# Reshaping a Nanobody Surface Against an SCP Domain-Containing Protein

The target is an SCP domain-containing protein from *Clitoria ternatea*, and the binder is a nanobody.

Target sequence: MCYITLAQDSPEEYLDEHNKARAEVGVGPLKWNETIAAYALKYAKLMVEKNCDVAPSRGPYGESQALGVEMSGADAVTLWLSEKPNYELKSNKCVFGECSHYTQMVWRNSTDLGCASLKCPTVGVFIICNYSPPGNIKGETPY

Starting nanobody, the first template: DVQLVESGGGLVQPGGSLRLSCAASESIASSKFWAWYRQGPGEQRELVAVIFGRRNTYYADSVKGRFTISRDNAKNMVYLLMSNLRPEDTAVYYCNRLLGEPWGQGTQVTVSS

In silico complex, binder last:
């Protein structure tokens, strides 16, 4: 018998906060993509094998990662969204700290989302989201 | 509505230290995220430090290694320990739940010789 617990990491857990933030800036919603989610899960498994010595996957998607003790998918999205005050649309720059997770979340041309989360023993929960088409194109604004 | 009272600010010389405190009218345990923000003269309010749960901390690059955010759910307090302070750290400092409203009055930190 295999037990699977999906309550904290359903597609809606990731999508809801993304799409709320996107609506706030007038861009269309992301939709869940099972192919992208499978990519995210495959990479998350690799990160668990490496004891979450995290690194970018360097694949064909936009990408955001998080690592934290007892962190849920929704918590990771909230953390990425918290970069919003660091981004200045007028100059298209991070005026303080990082903002690239936020700009990817609200990237107009990105239409699809897939995410995964897995526990790394003794380290925390690794969470990854991937976006297609990728955002954060140098010189372009997210909205 | 959560009412927030920041304290511990003051005038300090460059290289000095301060500990900011944040008292909330409701239990801070009700939110997984707490944060410190700052606002310098003529600037927008900026995120400085975030604590998730009891020990996951995240910092703006400009303060990393110098500032430490912590929380004590039993005392219902959030703290910011600031060390090796610089003139550019001069600002009004605010605490809040991450992305929260409304704001408290803040506490002024002035780093000047």
């Amino acid at each position: 018998m295999c037990y699977i617990t999906l309550a904290q990491d359903s597609p809606e857990e990731y999508l809801d906060e993304h799409n709320k933030a996107r609506a706030e800036v007038g861009v269309g919603p992301l939709k869940w993509n099972e192919t992208i989610a499978a990519y995210a899960l495959k990479y998350a498994k690799l990160m668990v094998e490496k004891n979450c010595d995290v690194a970018p996957s360097r694949g064909p998607y936009g990408e955001s990662q998080a690592l934290g003790v007892e962190m849920s998918g929704a918590d990771a999205v909230t953390l990425w969204l918290s970069e919003k005050p660091n981004y200045e649309l007028k100059s298209n720059k991070c005026v303080f700290g990082e903002c690239s997770h936020y700009t990817q979340m609200v990237w107009r041309n990105s239409t699809d989302l897939g995410c995964a989360s897995l526990k790394c023993p003794t380290v925390g929960v690794f969470i990854i989201c991937n976006y297609s088409p990728p955002g954060n194109i140098k010189g372009e604004t997210p909205y | 509505d959560v009412q927030l009272v920041e304290s511990g600010g003051g005038l300090v010389q460059p290289g000095g230290s301060l500990r900011l405190s944040c008292a909330a009218s409701e239990s801070i345990a009700s939110s997984k995220f707490w944060a410190w923000y700052r606002q310098g003269p003529g600037e927008q309010r900026e995120l400085v430090a975030v604590i998730f749960g009891r020990r996951n901390t995240y910092y703006a690059d400009s303060v990393k290694g110098r500032f430490t955010i912590s929380r004590d759910n039993a005392k219902n307090m959030v703290y910011l320990l600031m060390s090796n302070l610089r003139p550019e750290d001069t600002a009004v400092y605010y605490c809040n739940r991450l992305l929260g409203e409304p704001w408290g009055q803040g506490t002024q930190v002035t780093v000047s010789s």

Residues are numbered sequentially along each chain. Every structure and outcome below was computed, not measured, so real experiments could rank these mutants differently.

## The CDR3 leucines

The first mutant carried two swaps in CDR3, L98->N and L99->S. Predicted binding by this mutant trailed that of the template. In the template, binder L98 sat against target T78 and S82, while L99 lay on L81 and S82. The model could not place N98 or S99 with confidence, so their new contacts are unknown. A plausible reason is that both swaps gave up greasy side chains for polar ones, with less to offer L81. Because the swaps came together, neither can be blamed alone. The template was kept.

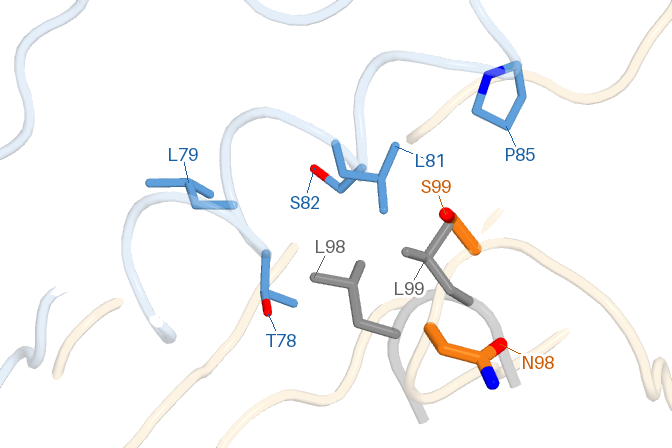
The L98->N and L99->S swaps near target residues T78, L81 and S82, with the old side chains in gray, the new ones in orange and the target's residues in blue. Dashes in these pictures mark polar contacts in a single prediction; the text goes by what most predictions agree on, which may be fewer bonds.

## CDR1 and its neighbor in CDR2

The next mutant had a single CDR1 swap, K32->S. In this mutant, the predicted interaction with the target was greatly weakened. K32 had formed a salt bridge with target D75, pairing a positive charge with a negative one. Serine carries no charge and cannot replace that pairing, which probably explains much of the loss. The position of S32 itself was uncertain. The template stayed as it was.

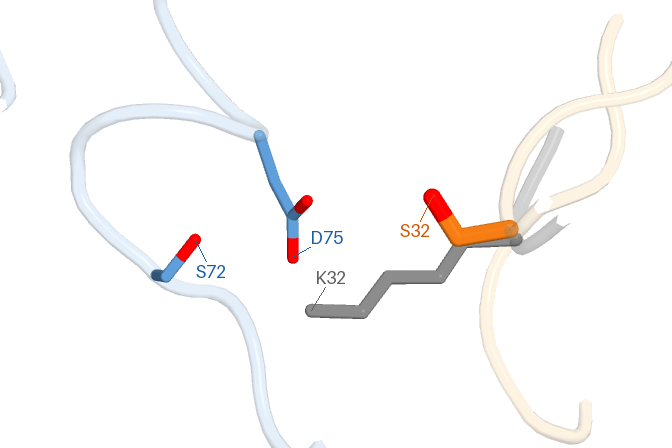
The K32->S swap beside target residue D75.

One residue along, another mutant tested F33->L. Against the target, it was predicted to perform far worse than the template. F33 had rested on target D75, T78 and L79. Leucine is also hydrophobic, but it is smaller and lacks the flat aromatic ring, so it may have covered this patch less well. The model gave no reliable placement for L33, which leaves that reading tentative. F33 remained in the template.

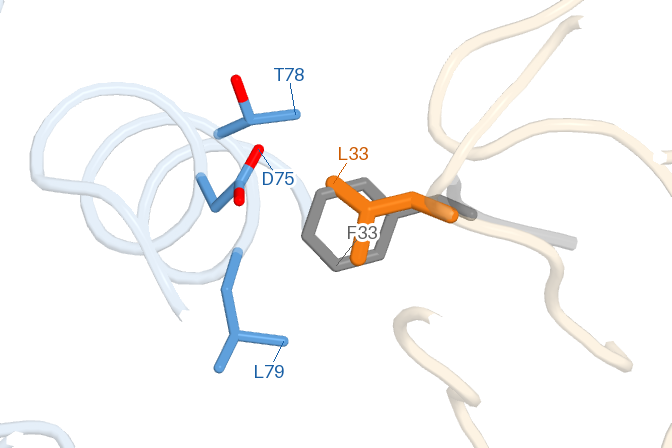
The F33->L swap beside target residues D75, T78 and L79.

A double mutant then paired F33->W in CDR1 with Y58->R in CDR2. Its predicted binding trailed that of the template. F33 had covered D75, T78 and L79, and Y58 had also touched L79. Tryptophan kept an aromatic ring but was bulkier, while arginine put a positive charge where tyrosine had met a hydrophobic leucine. Either change could have been the trouble. Neither new side chain was confidently placed, and the pair cannot be separated. Both swaps were dropped.

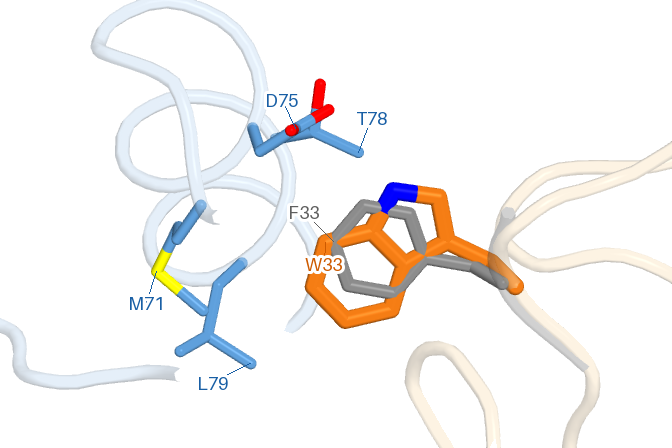
The F33->W swap near target residues D75, T78 and L79.

Another double mutant joined K32->M to Y58->E. In it, the predicted interaction with the target was weakened by a wide margin. Methionine removed the positive charge that had paired with D75, the same loss that K32->S had shown by itself. Glutamate replaced the tyrosine on L79 with a negative charge, but its share of the result is unknown. The modelled positions of both new residues were unreliable. The template did not change.

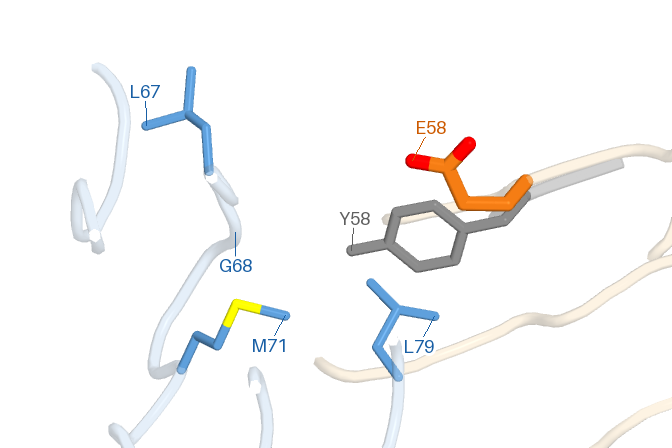
The Y58->E swap near target residues L67, M71 and L79.

## The tip of CDR3

Attention returned to CDR3 with the single swap L98->F. Against the target, this mutant was predicted to perform far worse than the template. L98 had packed against T78 and S82. Phenylalanine is hydrophobic too, but larger, and it may not have fitted this site in that template. With no trustworthy position for F98, the contacts cannot settle the matter. L98 stayed.

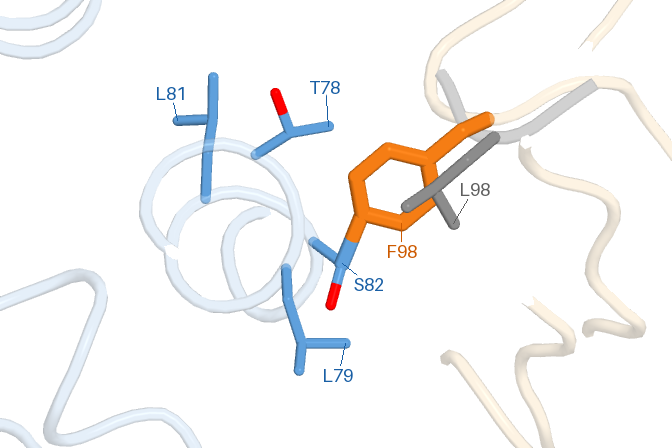
The L98->F swap near target residues T78, L81 and S82.

## The edge of CDR2

Position 58 was next tested alone, with Y58->K. Predicted binding by this mutant surpassed that of the template. Y58 had packed on target L79; K58 made only slight contact with E83. Elsewhere, binder F52 gained L79 but let go of E70 and D75, and L98 lost T78. Lysine's positive charge may have suited the negative E83, although so light a contact, set against the losses, does not fully explain the gain. The swap was carried forward, making K58 part of the new template.

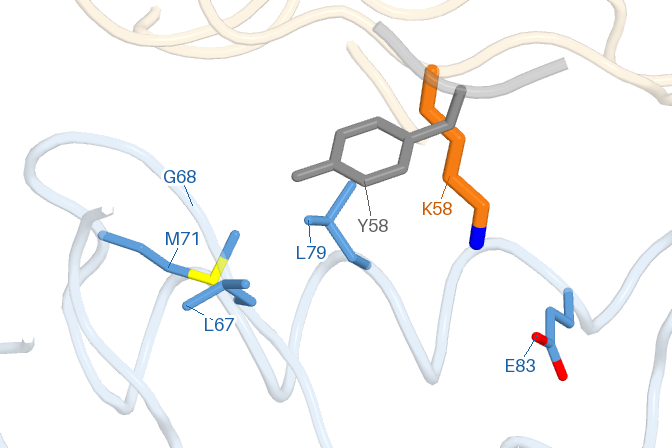
The Y58->K swap near target residues L79 and E83.

On that template, a double mutant combined K32->R in CDR1 with N56->D in CDR2. In it, the predicted interaction with the target was strengthened. R32 kept both the salt bridge and the packing with D75, as expected from a side chain of the same charge. N56 had hydrogen-bonded to the backbone of V69; D56 did so with the backbones of both V69 and E70, and also touched G68. Around them, F52 regained D75, K58 hydrogen-bonded to the backbone of L67, and L99 reached P85. The extra polar contacts may have helped, but the two swaps were not tested apart. Both joined the template.

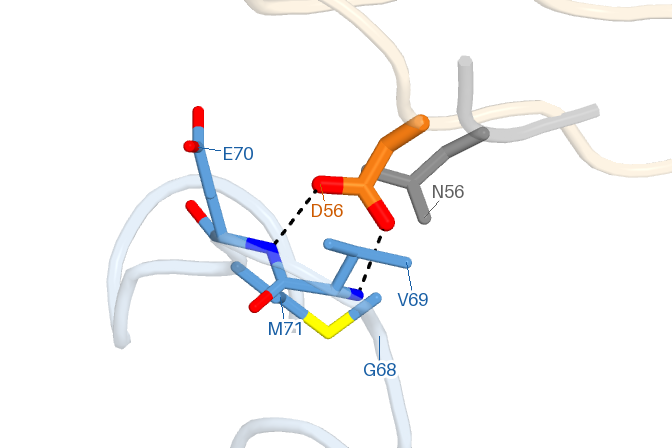
The N56->D swap near target residues G68, V69 and E70.

## CDR2 and CDR3 together

A triple mutant followed: D56->A and K58->Y in CDR2, with L98->Y in CDR3. Against the target, it was predicted to perform far better than the template. A56 gave up the hydrogen bonds of D56 and settled against E70. Y58 kept contact with L79 but lost the hydrogen bond K58 had made to L67. Y98 spread over T78, L81 and S82, where L98 had touched only S82.

The rest of the interface shifted too. F33 moved off D75 and L79 and onto S82, Q44 hydrogen-bonded to the backbone of V95, and R55 packed on E70. R32 lost its packing on D75 but kept the salt bridge. One likely contributor is tyrosine's mix of ring and hydroxyl, suited to a patch that is part greasy and part polar. No single swap can claim the gain, however. All three entered the template, which now held R32, A56, Y58 and Y98.

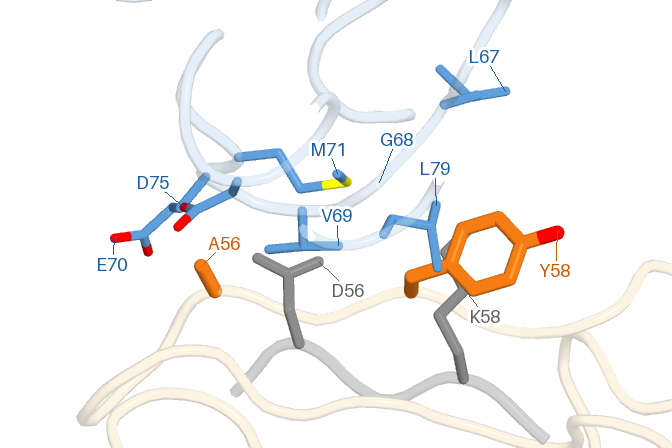
The D56->A and K58->Y swaps near target residues L67, V69, E70 and L79.

## The aromatic anchor of CDR2

The next mutant changed one CDR2 residue, F52->T. Its predicted binding trailed that of the template by a wide margin. F52 had packed on target M71, D75 and L79. Threonine is much smaller and has no ring, so it probably left M71 and L79 poorly covered. T52 could not be placed reliably. F52 was retained.

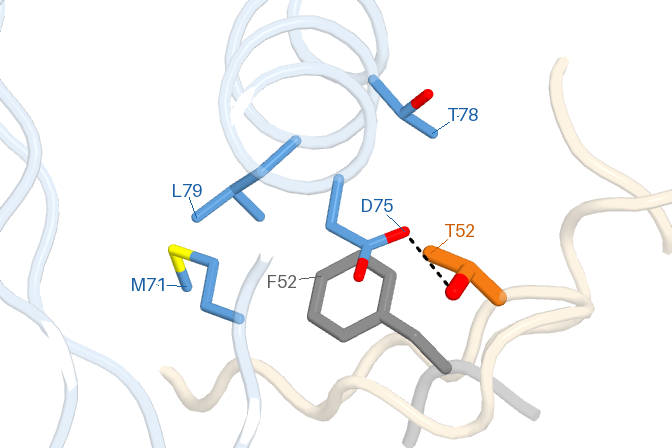
The F52->T swap near target residues M71, D75 and L79.

A triple mutant then brought together R32->L, F52->M and Y58->F. In it, the predicted interaction with the target was greatly weakened. Leucine could not keep the salt bridge between R32 and D75, and that lost charge is the clearest likely cause. F52 had covered M71, D75 and L79, and Y58 had sat on L79; whether methionine or phenylalanine did harm there cannot be told. None of the three had a dependable modelled position. The template stood.

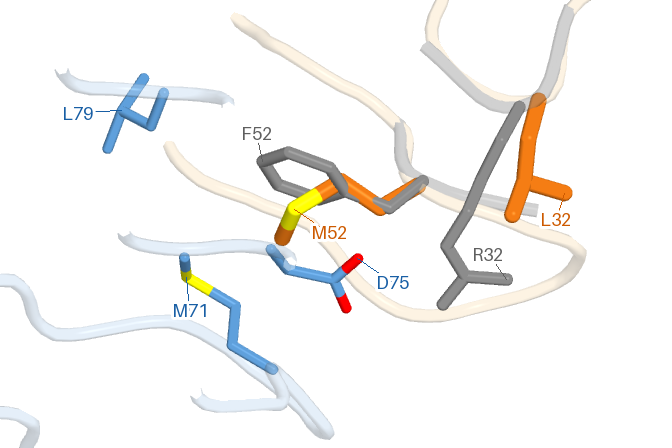
The R32->L and F52->M swaps, with the mutant laid onto the earlier design's pose, near target residues M71, D75 and L79.

## Aromatic and backbone contacts

Another triple mutant held F33->L in CDR1 and R55->K and T57->I in CDR2. Against the target, it was predicted to perform far worse than the template. F33 now packed on T78 and S82, R55 packed on E70, and the backbone of T57 hydrogen-bonded with that of V69. The loss of the ring at 33 is a reasonable suspect, since F33->L had done badly alone in an earlier template. The effects of K55 and I57 remain unresolved, as all three placements were uncertain. None was kept.

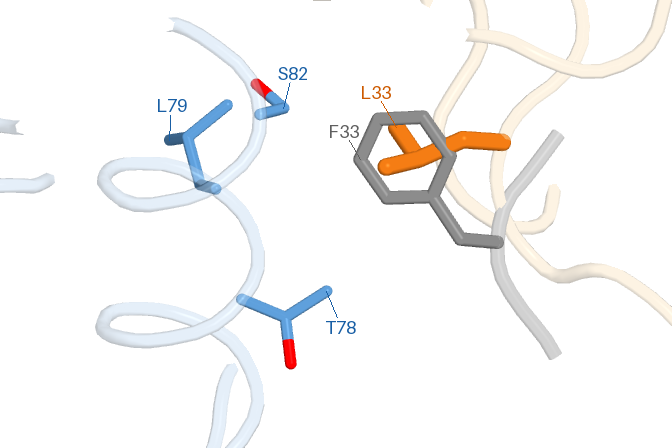
The F33->L swap near target residues T78 and S82.

Two neighboring CDR2 swaps, A56->V and T57->L, made the next mutant. Its predicted binding trailed that of the template by a large margin. A56 had packed on E70, and T57 had shared a backbone hydrogen bond with V69. Both new side chains were bulkier and more hydrophobic, which may have disturbed this stretch. The known contacts do not show how, because the model was unsure where either residue sat. The template was unchanged.

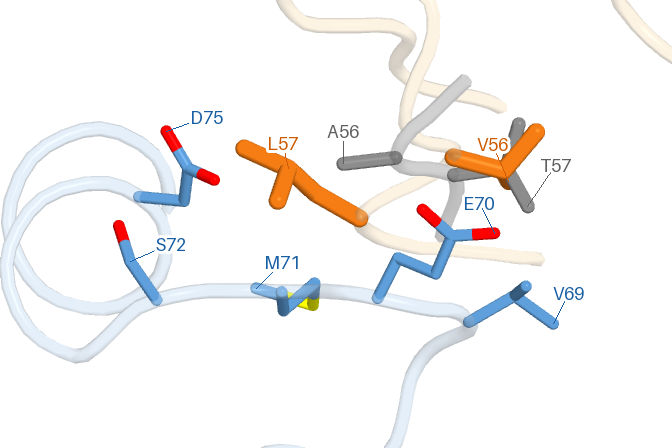
The A56->V and T57->L swaps, with the mutant laid onto the earlier design's pose, near target residues V69 and E70.

Position 33 was then tested alone with F33->H. In this mutant, the predicted interaction with the target was greatly weakened. F33 had packed on T78 and S82. Histidine also has a ring, but a smaller and more polar one, and it may have packed less well. Its placement was not reliable enough to check. F33 stayed in the template.

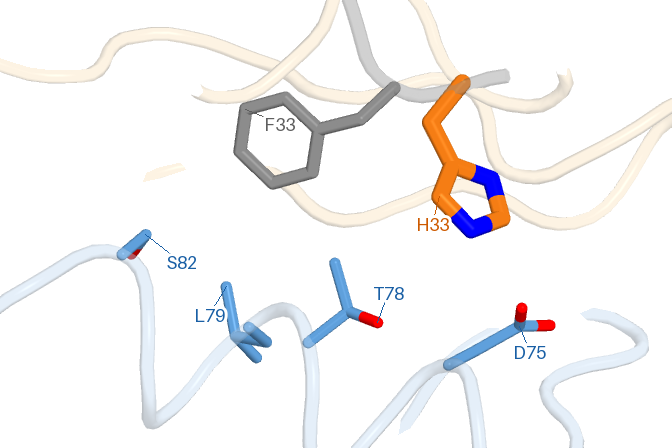
The F33->H swap near target residues T78 and S82.

A CDR1 double mutant combined R32->S with F33->L. Against the target, it was predicted to perform far worse than the template. It removed the charge that paired with D75 and the ring that lay on T78 and S82. Each kind of loss had been costly alone in an earlier template, so both may have contributed. Neither new residue was confidently positioned. The template kept R32 and F33.

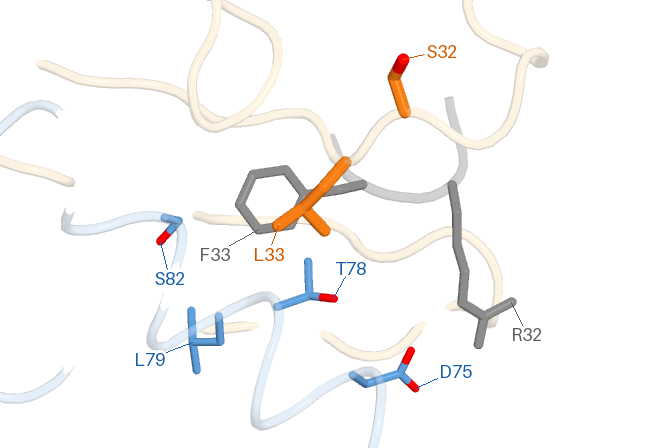
The R32->S and F33->L swaps near target residues D75, T78 and S82.

The following mutant changed two aromatic residues, F33->Y in CDR1 and F52->L in CDR2. Its predicted binding trailed that of the template. Here the new contacts were modelled clearly. Y33 gained a hydrogen bond to S82 and still packed on it, but lost T78. L52 kept D75 and gained T78, but lost M71 and L79. V50 picked up L79, while A56 moved from E70 to M71. The reduced hydrophobic cover from position 52 may have outweighed the new hydrogen bond, though the two swaps were not separated. Neither was adopted.

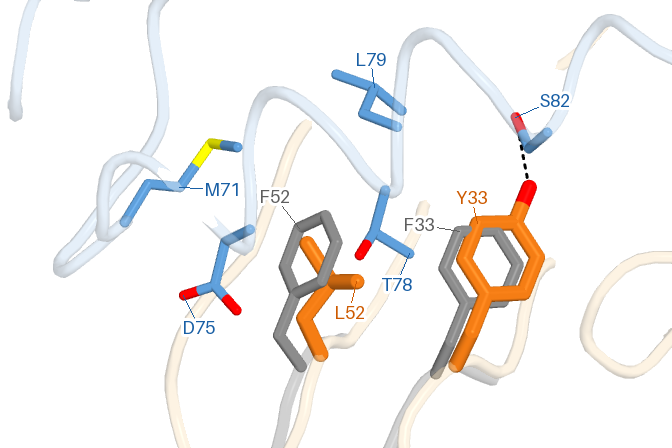
The F33->Y and F52->L swaps near target residues M71, D75, T78, L79 and S82.

Another CDR2 mutant paired A56->K with Y58->F. In it, the predicted interaction with the target was greatly weakened. A56 had packed on E70 and Y58 on L79. Lysine's positive charge might have been expected to suit E70, and phenylalanine differs from tyrosine only by a hydroxyl, so the contacts do not explain so large a loss. Neither new side chain had a confident placement. The template kept A56 and Y58.

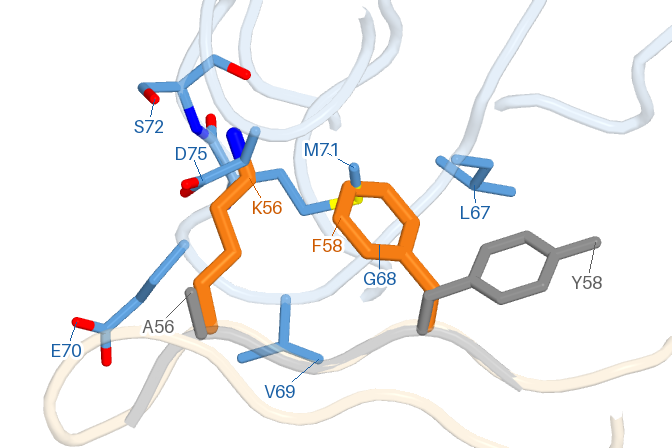
The A56->K and Y58->F swaps, with the mutant laid onto the earlier design's pose, near target residues E70 and M71.

## What this target wants from a binder

The overall best design was the triple mutant with A56, Y58 and Y98, built on R32. It was predicted to bind far better than the starting nanobody, from which it differs by K32->R, N56->A and L98->Y; position 58 had returned to its original tyrosine.

Best design: DVQLVESGGGLVQPGGSLRLSCAASESIASSRFWAWYRQGPGEQRELVAVIFGRRATYYADSVKGRFTISRDNAKNMVYLLMSNLRPEDTAVYYCNRYLGEPWGQGTQVTVSS

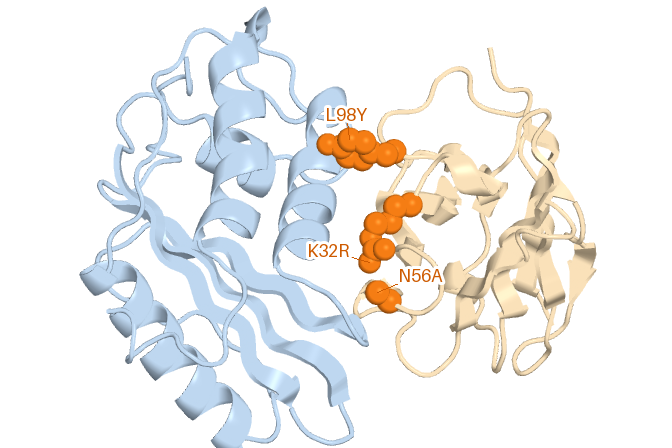
The whole final complex, with the target in pale blue, the binder in pale orange and the side chains that differ from the start shown as orange spheres.

The predictions favor a positive charge at binder position 32, facing target D75. Lysine and arginine both served, while every uncharged replacement fared far worse, including serine by itself.

They also favor phenylalanine at 33 and 52, over the patch formed by M71, D75, T78, L79 and S82. Leucine and histidine at 33, and threonine at 52, each failed alone. Tryptophan or tyrosine at 33, and methionine or leucine at 52, appeared only in losing combinations, so the case against them is weaker.

In CDR3, tyrosine at 98 is favored in the final setting, though its gain came alongside other swaps. Phenylalanine failed there in an earlier template, so an aromatic ring alone is no guarantee. Keeping L99 is sensible, but it was tested only together with a change at 98.

Along CDR2, small alanine at 56 sits well beside E70, and valine and lysine there are best avoided, with the caution that each was tested in company. The same doubt covers replacing T57, whose backbone pairs with V69, or R55, which packs on E70. Position 58 depends on its surroundings: lysine helped in one template, and tyrosine returned as part of the strongest predicted design.